# Learning What a Big-1 Domain Wants from a Minibinder

Target, a Big-1 domain-containing protein from Actinomycetes: MAPVRRCRLGLLAAIGLLMPVPVAGCDSGCDTTLTATEGTAQRTGSGPVNAEIQLNVSATLTSGGRGVGGVRIAFDGIPPGGGDPVDAGGAVTDANGVARYSGPADAGLASALTPITTATTISYQAQPQVLGSNNPRTPVCNLLSARSPRANLRYRP
Starting minibinder, 66 residues: DKMDQLEERLKKLKVQLPYIIKMYKKIKKEAKIGSEEVPEGLRILKRHVENFNDNAEMIIELIKSI

The predicted pose of the binder on its target:
């Protein structure tokens, strides 16, 4: 019997008086996971107008062990001292569910990091961004803007 | 949901615009003293303006989808 773990609950929920199961019904593919990996941020440029923050960050979006492609992922940095998350960058997941962003930081994170002159580790996190036709919904999970757990972001000024 | 994403996108604009203005003011000051960094500063400013425009386009698409 194929494990219809996504729709097993349709039959098992009808019989499942024995245990309260999380009922996904026929939308059992709603089991999405988003995980960010350790990233880096490097300040470049030493002058008053040529500084940038170069990022290397990534996150993997899966459902049922499969990568979910074509989903835009937003990356947010957590400033030193624990302020509100600030924009860092974004990328679209590939066929393996991996969104990689390697490039300059967006204004939020750039403004938070360019004044810092000592190496430090901050946090970042990822979340899916669902846009009209650019980020098709999965058939069973509205990719609710659920954030990943925080991951380390190593800053080198 | 789409309304939450719209709000998040609007918050990005709120951060992006002051940063663009701040960068312009720094570039203007450096240009007055003839700094050789001004062309690179303008390239960076252009990138942040492009990011602002991309975000605005995403906002328009979100509104269309509601």
């Amino acid at each position: 019997m194929a494990p219809v773990r996504r729709c097993r609950l349709g039959l098992l929920a009808a019989i499942g008086l024995l245990m309260p199961v999380p009922v996904a019904g026929c939308d059992s593919g709603c089991d999405t996971t988003l995980t960010a990996t350790e990233g880096t941020a490097q300040r470049t440029g030493s002058g008053p107008v040529n500084a940038e923050i170069q990022l290397n960050v990534s996150a993997t979006l899966t459902s049922g062990g499969r990568g979910v492609g074509g989903v835009r992922i937003a990356f947010d940095g957590i400033p030193p001292g624990g302020g509100d998350p600030v924009d860092a960058g974004g990328a679209v997941t590939d066929a393996n569910g991996v969104a990689r962003y390697s490039g300059p930081a967006d204004a939020g994170l750039a403004s938070a990091l360019t004044p810092i002159t000592t190496a430090t580790t901050i946090s970042y996190q990822a979340q899916p961004q669902v846009l009209g036709s650019n980020n098709p919904r999965t058939p069973v999970c509205n990719l609710l803007s659920a954030r990943s757990p925080r991951a380390n972001l190593r800053y080198r000024p | 949901d789409k309304m939450d994403q719209l709000e998040e996108r609007l918050k990005k604009l709120k951060v992006q615009l002051p940063y663009i203005i701040k960068m312009y003011k720094k570039i203007k000051k450096e240009a007055k003293i003839g700094s050789e960094e001004v062309p690179e500063g303008l390239r960076i400013l252009k990138r942040h303006v492009e990011n602002f425009n991309d975000n605005a386009e995403m906002i328009i698409e979100l509104i269309k989808s509601i």

The target may be shown as a single domain of a longer protein. The binder meets it with two helices. At one end of the site is a target loop, Gly47 to Glu52, which offers small and nonpolar surface around Pro48 and Val49, then polar Asn50 and acidic Glu52. In the middle lies an acidic stretch with Asp76, Asp87 and Asp106, beside a small-residue helix that includes Ala107, Gly108 and Ser111. At the far end are Gln129, Val130, Leu131 and the basic Arg147.

In the starting design, helix 1 of the binder runs along the acidic stretch through Lys12, Gln16 and Tyr19, and reaches the loop with Ile27 and Glu30. Helix 2 places Glu37, Glu40, Arg43, Ile44 and Arg47 around the loop and Pro104, while Met58 and Leu62 sit on Leu131.

Every structure and every binding outcome below comes from computation, and none has been measured. Each variant is made from the current lead, which is at first the starting design, and replaces it only if the predicted binding improves.

## 1. E37K

Problem: Binder residue Glu37, at the start of helix 2, packs on target Gly47. The edit swaps its acid for a lysine. Report the expected binding outcome relative to the current lead.

Solution: Likely strongly impaired. The prediction no longer settles on a trustworthy placement of the binder, so Lys37 has no contacts to read. The edit reverses the charge, which may be what hurts, but a single contact with Gly47 doesn't explain so large a predicted loss. The lead stays.

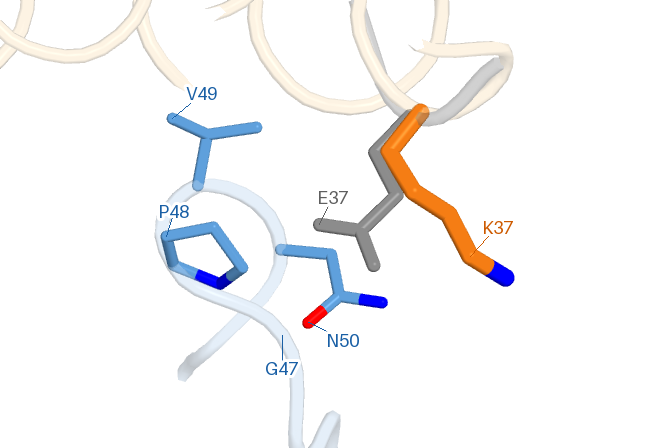
Close-up of E37K laid onto the earlier design's pose, with the old side chain gray, the new one orange and target residues Gly47, Pro48, Val49 and Asn50 blue. Here and below, any dashes link polar atoms that lie close in one sampled model; the text goes by what most predictions agree on, which may be fewer bonds.

## 2. R47V

Problem: Binder Arg47, in helix 2, forms a salt bridge with target Glu52, packs on Pro104 and hydrogen-bonds to the backbone of Ala105. Valine can do only part of this. Should I expect R47V to leave binding to the target intact, or change it?

Solution: Leave it about intact, by prediction. Val47 still packs on Pro104, but the salt bridge and hydrogen bond go. Elsewhere the modelled interface shifts: binder Asp54 pairs with target Arg72, while Glu8 loses its salt bridge with Arg147. Nonpolar valine suits proline, and the new contacts may offset the lost ones. With no predicted gain, the edit isn't carried forward.

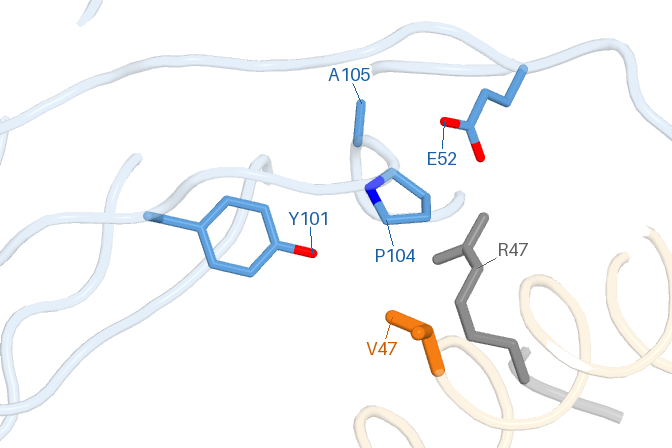
Close-up of R47V, with target residues Glu52, Tyr101, Pro104 and Ala105.

## 3. E40K

Problem: Binder Glu40, in helix 2, packs on target Asn50 and sits near Glu52, a like charge. Lysine would replace that repulsion with a possible attraction. In what direction, if any, would E40K move binding to the target?

Solution: Downward, in the prediction. Lys40 keeps the packing on Asn50 but forms no salt bridge with Glu52, and binder Arg43 loses the one it had. A second positive charge one helical turn from Arg43 may disturb that pairing. The lead is unchanged.

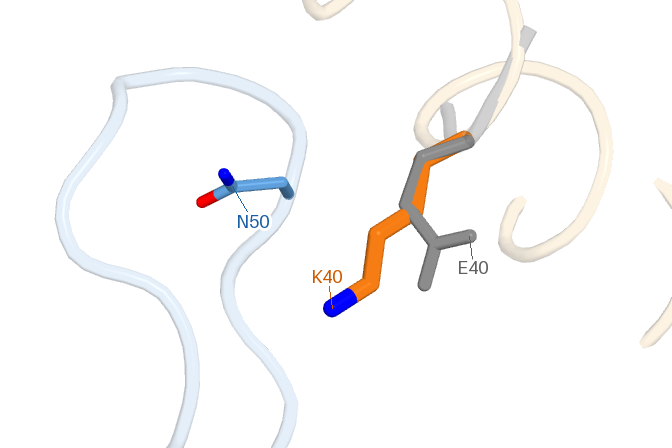
Close-up of E40K, with target residue Asn50.

## 4. V15A/E40G

Problem: Two edits come together. Binder Val15, in helix 1, only grazes target Ala107 and Gly108; Glu40 packs on Asn50 with its charge close to Glu52. Both side chains shrink, one to a methyl group and the other to nothing. Is the V15A/E40G variant worse at binding than the current lead?

Solution: Yes, worse, as modelled. Neither Ala15 nor Gly40 holds a steady contact with the target. Binder Glu37 picks up packing on Pro48 and Asn50, but Glu8 now lies near the like-charged Asp76. Lost side-chain surface is a likely reason, and glycine also tends to loosen a helix. The pair can't be separated here, and neither edit is kept.

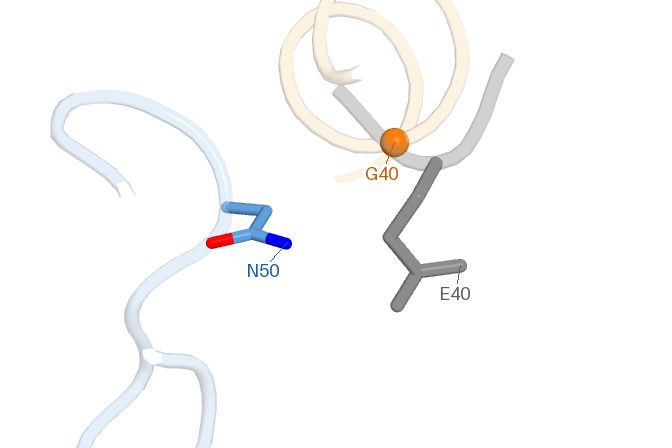
Close-up of E40G, with target residue Asn50.

## 5. K12Y

Problem: Binder Lys12, in helix 1, packs on target Asp87 in the acidic stretch. Tyrosine is larger and aromatic, and has no positive charge. Report the expected binding outcome of K12Y relative to the current lead.

Solution: Likely impaired, and by a wide margin. No dependable pose emerges, so there are no new contacts to describe. The probable reason is charge: lysine suits a surface rich in aspartate, and tyrosine gives that up. The lead stands.

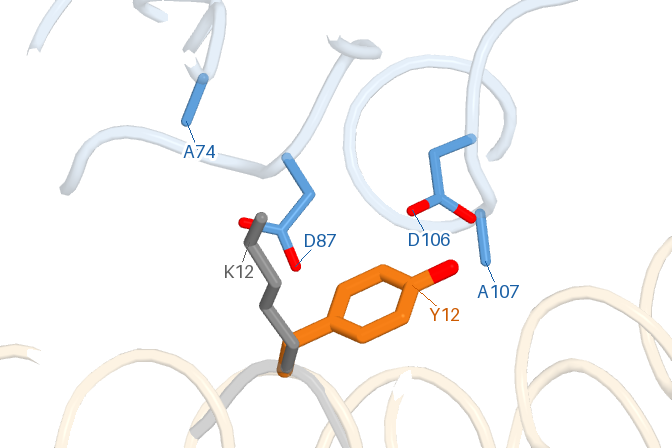
Close-up of K12Y laid onto the earlier design's pose, with target residues Ala74, Asp87, Asp106 and Ala107.

## 6. E37I/M58W

Problem: Binder Glu37 packs on target Gly47, and Met58, far along helix 2, packs on Leu131. One edit trades an acid for a nonpolar side chain; the other trades a flexible side chain for a bulky aromatic one. Should I expect E37I/M58W to leave binding intact, or change it?

Solution: Change it, much for the worse, according to the prediction. Once more the model can't place the binder with confidence. Like E37K, this variant removes the acid at position 37, which may matter again, but the bulk of tryptophan could also contribute. Nothing here divides the blame, and the lead remains.

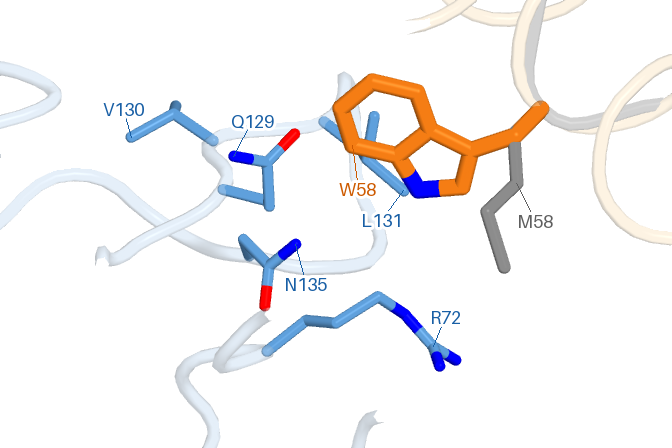
Close-up of M58W laid onto the earlier design's pose, with target residues Arg72, Gln129, Val130, Leu131 and Asn135.

## 7. E30Y

Problem: Binder Glu30, near the end of helix 1, packs on target Pro48 and Val49, two nonpolar loop residues. Tyrosine offers an aromatic ring in place of a charge. In what direction, if any, would E30Y move binding to the target?

Solution: Upward, by prediction. Tyr30 packs on the same two residues. Nearby, binder Lys26 now packs on Val49, and at the far end Gln5 hydrogen-bonds to the backbone of Pro128, while Met58 loses Leu131. An aromatic ring is probably a better match than a carboxylate for proline and valine. E30Y is carried forward as the new lead.

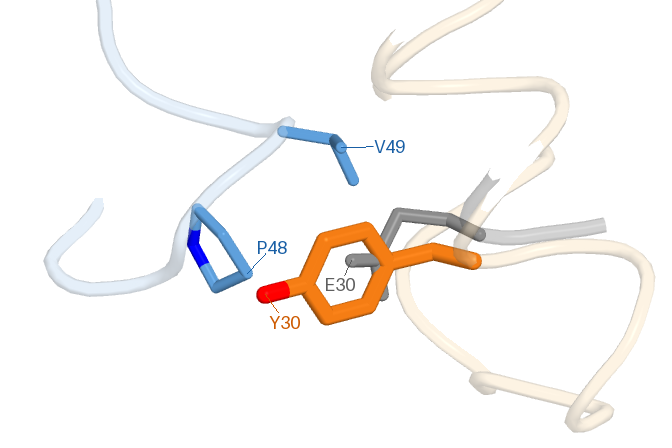
Close-up of E30Y, with target residues Pro48 and Val49.

## 8. K12A/R47L

Problem: In the current lead, binder Lys12 packs on target Asp87 and forms salt bridges with Asp87 and Asp106. Arg47 pairs with Glu52, packs on Pro104 and hydrogen-bonds to the backbone of Ala105. Both become nonpolar. Is the K12A/R47L variant worse at binding than the current lead?

Solution: Yes, far worse, in the computed ranking. The binder's position is no longer predicted reliably. Two positive charges disappear from beside acidic target residues, a plausible cause. R47V alone was tolerated in the starting design, which makes Lys12 the stronger suspect, though this variant doesn't isolate it. The lead holds.

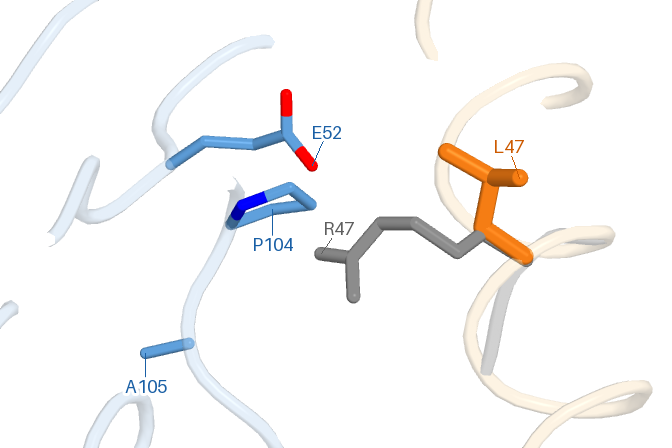
Close-up of R47L laid onto the earlier design's pose, with target residues Glu52, Pro104 and Ala105.

## 9. D54E/N55H

Problem: Binder Asp54 and Asn55 are neighbors in helix 2, and neither has a steady contact with the target. The first edit keeps the acid and lengthens it; the second brings in a histidine ring. Report the expected binding outcome of D54E/N55H relative to the current lead.

Solution: Likely improved. His55 packs on target Asp87 and hydrogen-bonds to Asp106, while Glu54 still touches nothing steadily. Binder Arg9 and Lys12 gain salt bridges with Asp87 and Asp76, and Gln16 a hydrogen bond to Asp87; Gln5 loses its contacts with Pro128, Gln129 and Val130. A polar ring that can carry positive charge suits this acidic stretch, but the two edits were never tested apart. Both go forward in the new lead.

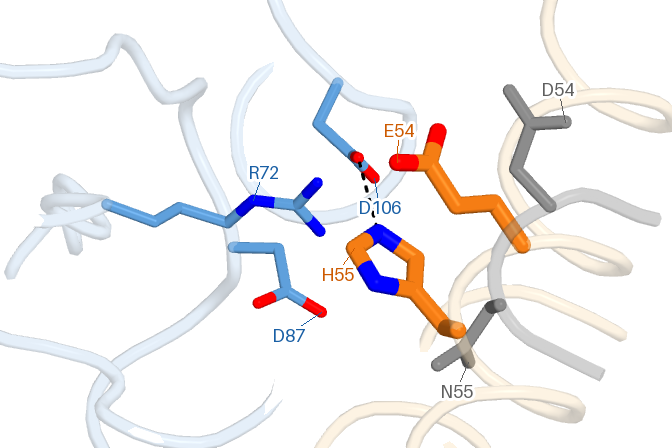
Close-up of N55H and D54E, with target residues Arg72, Asp87 and Asp106.

## 10. Q5L/E54Q

Problem: Binder Gln5, near the start of helix 1, now packs on target Leu144. Glu54 has no steady contact. Leucine makes position 5 nonpolar, and glutamine removes the charge at 54. Should I expect Q5L/E54Q to leave binding intact, or change it?

Solution: Leave it roughly intact, as predicted. Leu5 makes only slight contact with Gln127, and Gln54 remains without a partner. Both positions seem to carry little of the modelled interface, which would explain the small effect. The lead doesn't change.

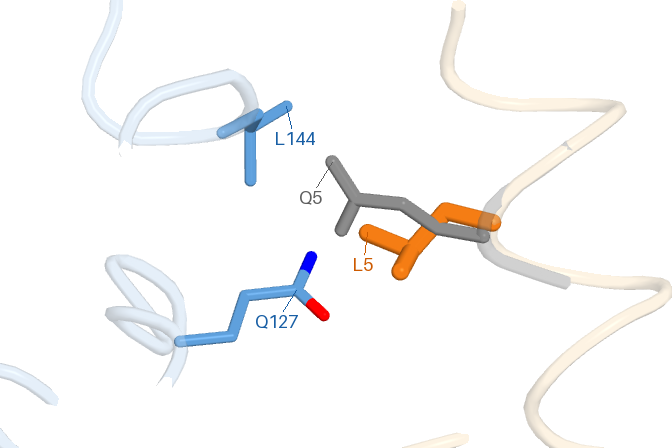
Close-up of Q5L, with target residues Gln127 and Leu144.

## 11. S65L

Problem: Binder Ser65, almost at the end of helix 2, has no steady target contact. Leucine is larger and nonpolar, and target Val130 and Leu131 are not far away. In what direction, if any, would S65L move binding to the target?

Solution: Downward, the model suggests. Leu65 merely brushes Val130 and Leu131. Other contacts even appear: binder Met58 and Glu61 pack on Leu131, and Arg9 hydrogen-bonds to Gln129. The contacts therefore don't explain the predicted loss. The edit is dropped.

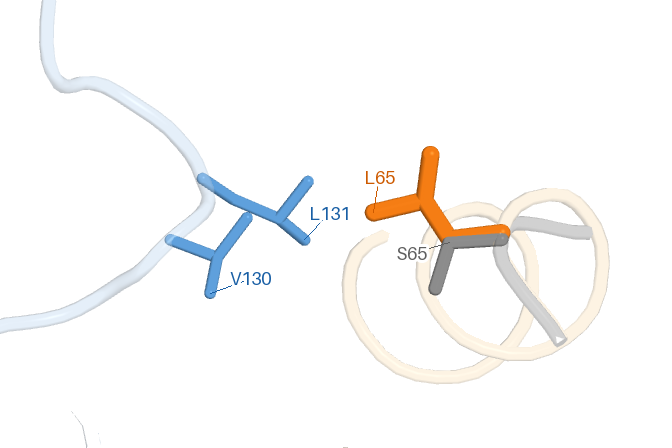
Close-up of S65L, with target residues Val130 and Leu131.

## 12. M58I

Problem: In the current lead, binder Met58 packs on target Gln129. Isoleucine is also nonpolar, but shorter and branched. Is the M58I variant worse at binding than the current lead?

Solution: No, the two are predicted to be comparable. Ile58 has only faint contact with Gln129 and Leu131. Swapping one nonpolar side chain for another at a lightly used position probably costs little. The lead keeps its methionine.

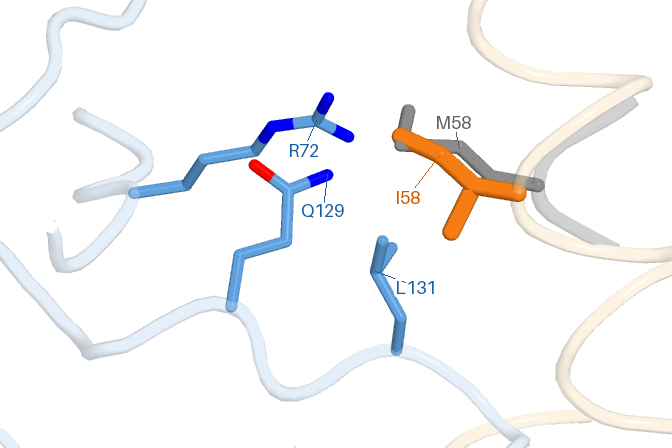
Close-up of M58I, with target residues Arg72, Gln129 and Leu131.

## 13. K26L

Problem: Binder Lys26, in helix 1, packs on target Val49 and has no acidic partner. Leucine removes the charge and keeps a nonpolar side chain. Report the expected binding outcome of K26L relative to the current lead.

Solution: Likely comparable. Leu26 skims Pro48 and Val49 without settling on either. Binder Glu37 gains packing on Val49 and Asn50, while Ile27 loses Val49 and Gln5 loses Leu144. Because Lys26 had no salt bridge to lose, its charge may matter little. The edit isn't adopted.

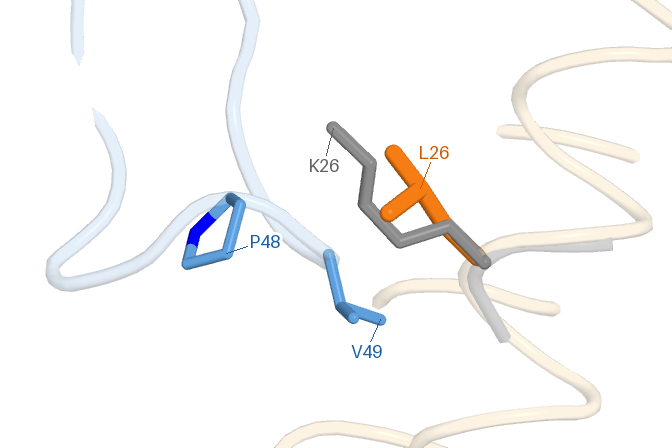
Close-up of K26L, with target residues Pro48 and Val49.

## 14. E37M/E54V

Problem: Binder Glu37 now packs on target Gly47 and Pro48; Glu54 still has no steady contact. Both acids become nonpolar. Should I expect E37M/E54V to leave binding intact, or change it?

Solution: Change it, sharply for the worse, in the prediction. The pose is again too uncertain to yield contacts. Lysine, isoleucine and methionine at position 37 have now all come with a large predicted loss, and what they share is the missing acid. E54V could add to the harm here, so the evidence from this pair is partial. The lead remains.

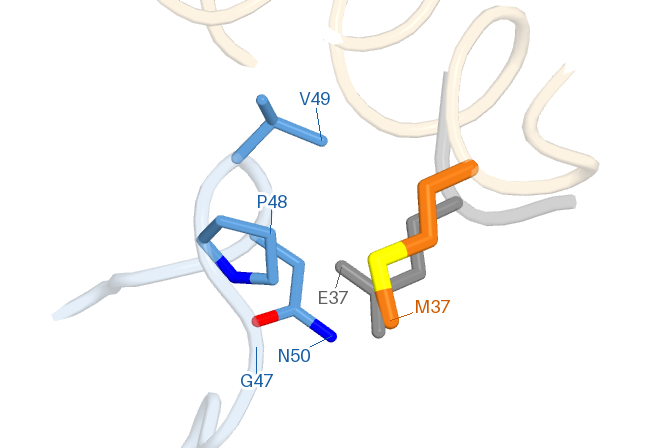
Close-up of E37M laid onto the earlier design's pose, with target residues Gly47, Pro48, Val49 and Asn50.

## 15. Q16K

Problem: Binder Gln16, in the middle of helix 1, hydrogen-bonds to target Asp87 and Asp106 and packs on Ala107. Lysine exchanges a neutral polar group for a positive charge. In what direction, if any, would Q16K move binding to the target?

Solution: Upward, as computed. Lys16 forms salt bridges with both aspartates and packs on them and on Ala107. Binder His55 switches its hydrogen bond from Asp106 to Asp87, while Gln5 and Lys26 lose their packing on Leu144 and Val49. A positive charge between two acids is a likely reason for the gain. Q16K joins the current lead.

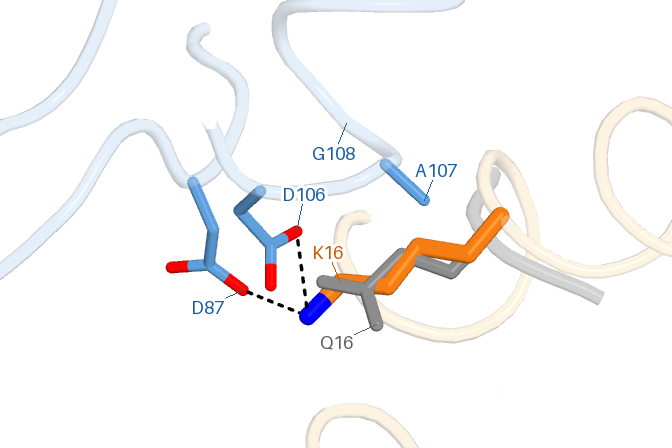
Close-up of Q16K, with target residues Asp87, Asp106, Ala107 and Gly108.

## 16. E61F

Problem: Binder Glu61, late in helix 2, has no steady contact with the target. Phenylalanine would put a large aromatic ring there. Is the E61F variant worse at binding than the current lead?

Solution: No, they are predicted to be about equal. Phe61 finds no steady contact either. A ring with nothing to pack against would be expected to add little. The lead is kept.

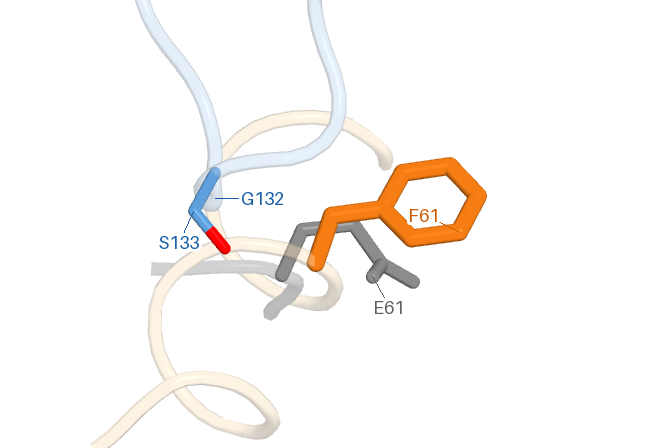
Close-up of E61F, with target residues Gly132 and Ser133.

## 17. M58H

Problem: Binder Met58 packs on target Gln129, with Arg72 in the neighborhood. Histidine brings a polar ring. Report the expected binding outcome of M58H relative to the current lead.

Solution: Likely comparable. His58 hydrogen-bonds to Arg72 and Gln129. Binder Lys16 adds packing on Gly108, and His55 moves its hydrogen bond from Asp87 back to Asp106. The new polar contacts may simply make up for the lost nonpolar one. The lead is unaltered.

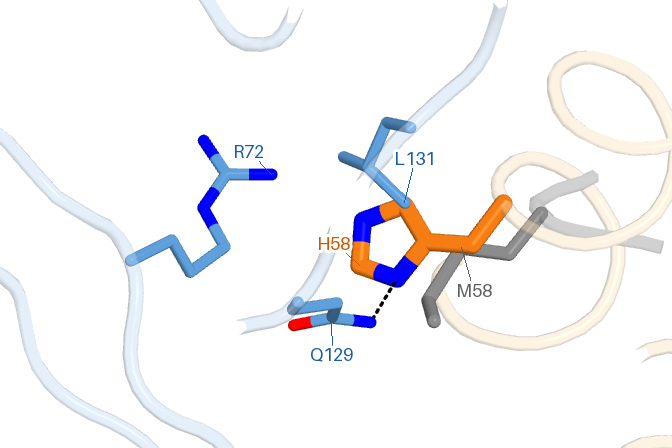
Close-up of M58H, with target residues Arg72, Gln129 and Leu131.

## 18. E40D

Problem: Binder Glu40 sits close to target Glu52, a like charge. Aspartate keeps the charge on a shorter side chain. Should I expect E40D to leave binding intact, or change it?

Solution: Leave it intact, or nearly so, by prediction. Asp40 packs on Asn50, and its charge is no longer noted close to Glu52. The edit preserves the acid and changes only its length, which fits a small effect. It isn't carried forward.

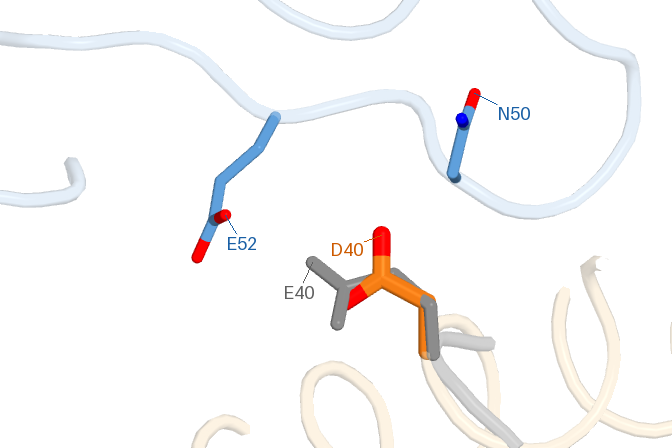
Close-up of E40D, with target residues Asn50 and Glu52.

## The design that emerges

The overall best is the lead set by Q16K. It differs from the start by E30Y, D54E, N55H and Q16K, and is predicted to bind far better than the starting design, with a confidently modelled interface.

Final design: DKMDQLEERLKKLKVKLPYIIKMYKKIKKYAKIGSEEVPEGLRILKRHVENFNEHAEMIIELIKSI

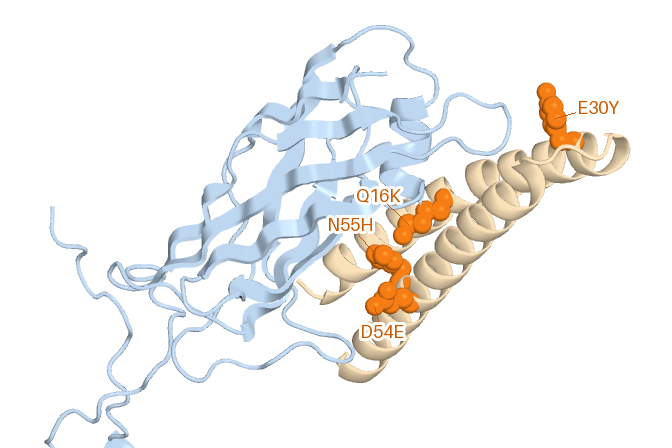
The whole final complex, with the target pale blue, the binder pale orange and the side chains that differ from the start shown as orange spheres.

## What this target wants from a binder

The predictions favor positive or polar side chains facing the acidic stretch. Lysine at binder position 16 reaches Asp87 and Asp106, and lysine at 12 pairs with Asp76. Replacing Lys12 came with a large predicted loss both times, once on its own. Histidine at 55 also appears to suit this region, although it arrived together with D54E.

Against the loop, they favor an aromatic side chain at position 30, where tyrosine covers Pro48 and Val49. They also favor keeping Glu37: all three replacements fell far, though only lysine was tested alone, and the contacts don't show why. At position 40 an acid seems safest. Aspartate is tolerated and lysine is not, while glycine did poorly alongside V15A.

Arg43 and Arg47 both pair with Glu52 in the final model. Arg47 may be replaceable, since valine was tolerated in the starting design, but leucine was tried only alongside the loss of Lys12. Tyr19 and His48 on Ala107, Ile44 on Asn50 and Glu52, and Leu62 on Leu131 complete the modelled interface, but were never varied.

The outer positions leave more freedom. Position 58 accepts isoleucine or histidine, 26 accepts leucine, and 61 accepts phenylalanine, all without predicted gain. Leucine at 65 is best avoided, for reasons the contacts don't reveal. Overall, the predictions favor matching charge to the aspartates and an aromatic ring to the nonpolar loop, and advise against giving up Lys12 or Glu37.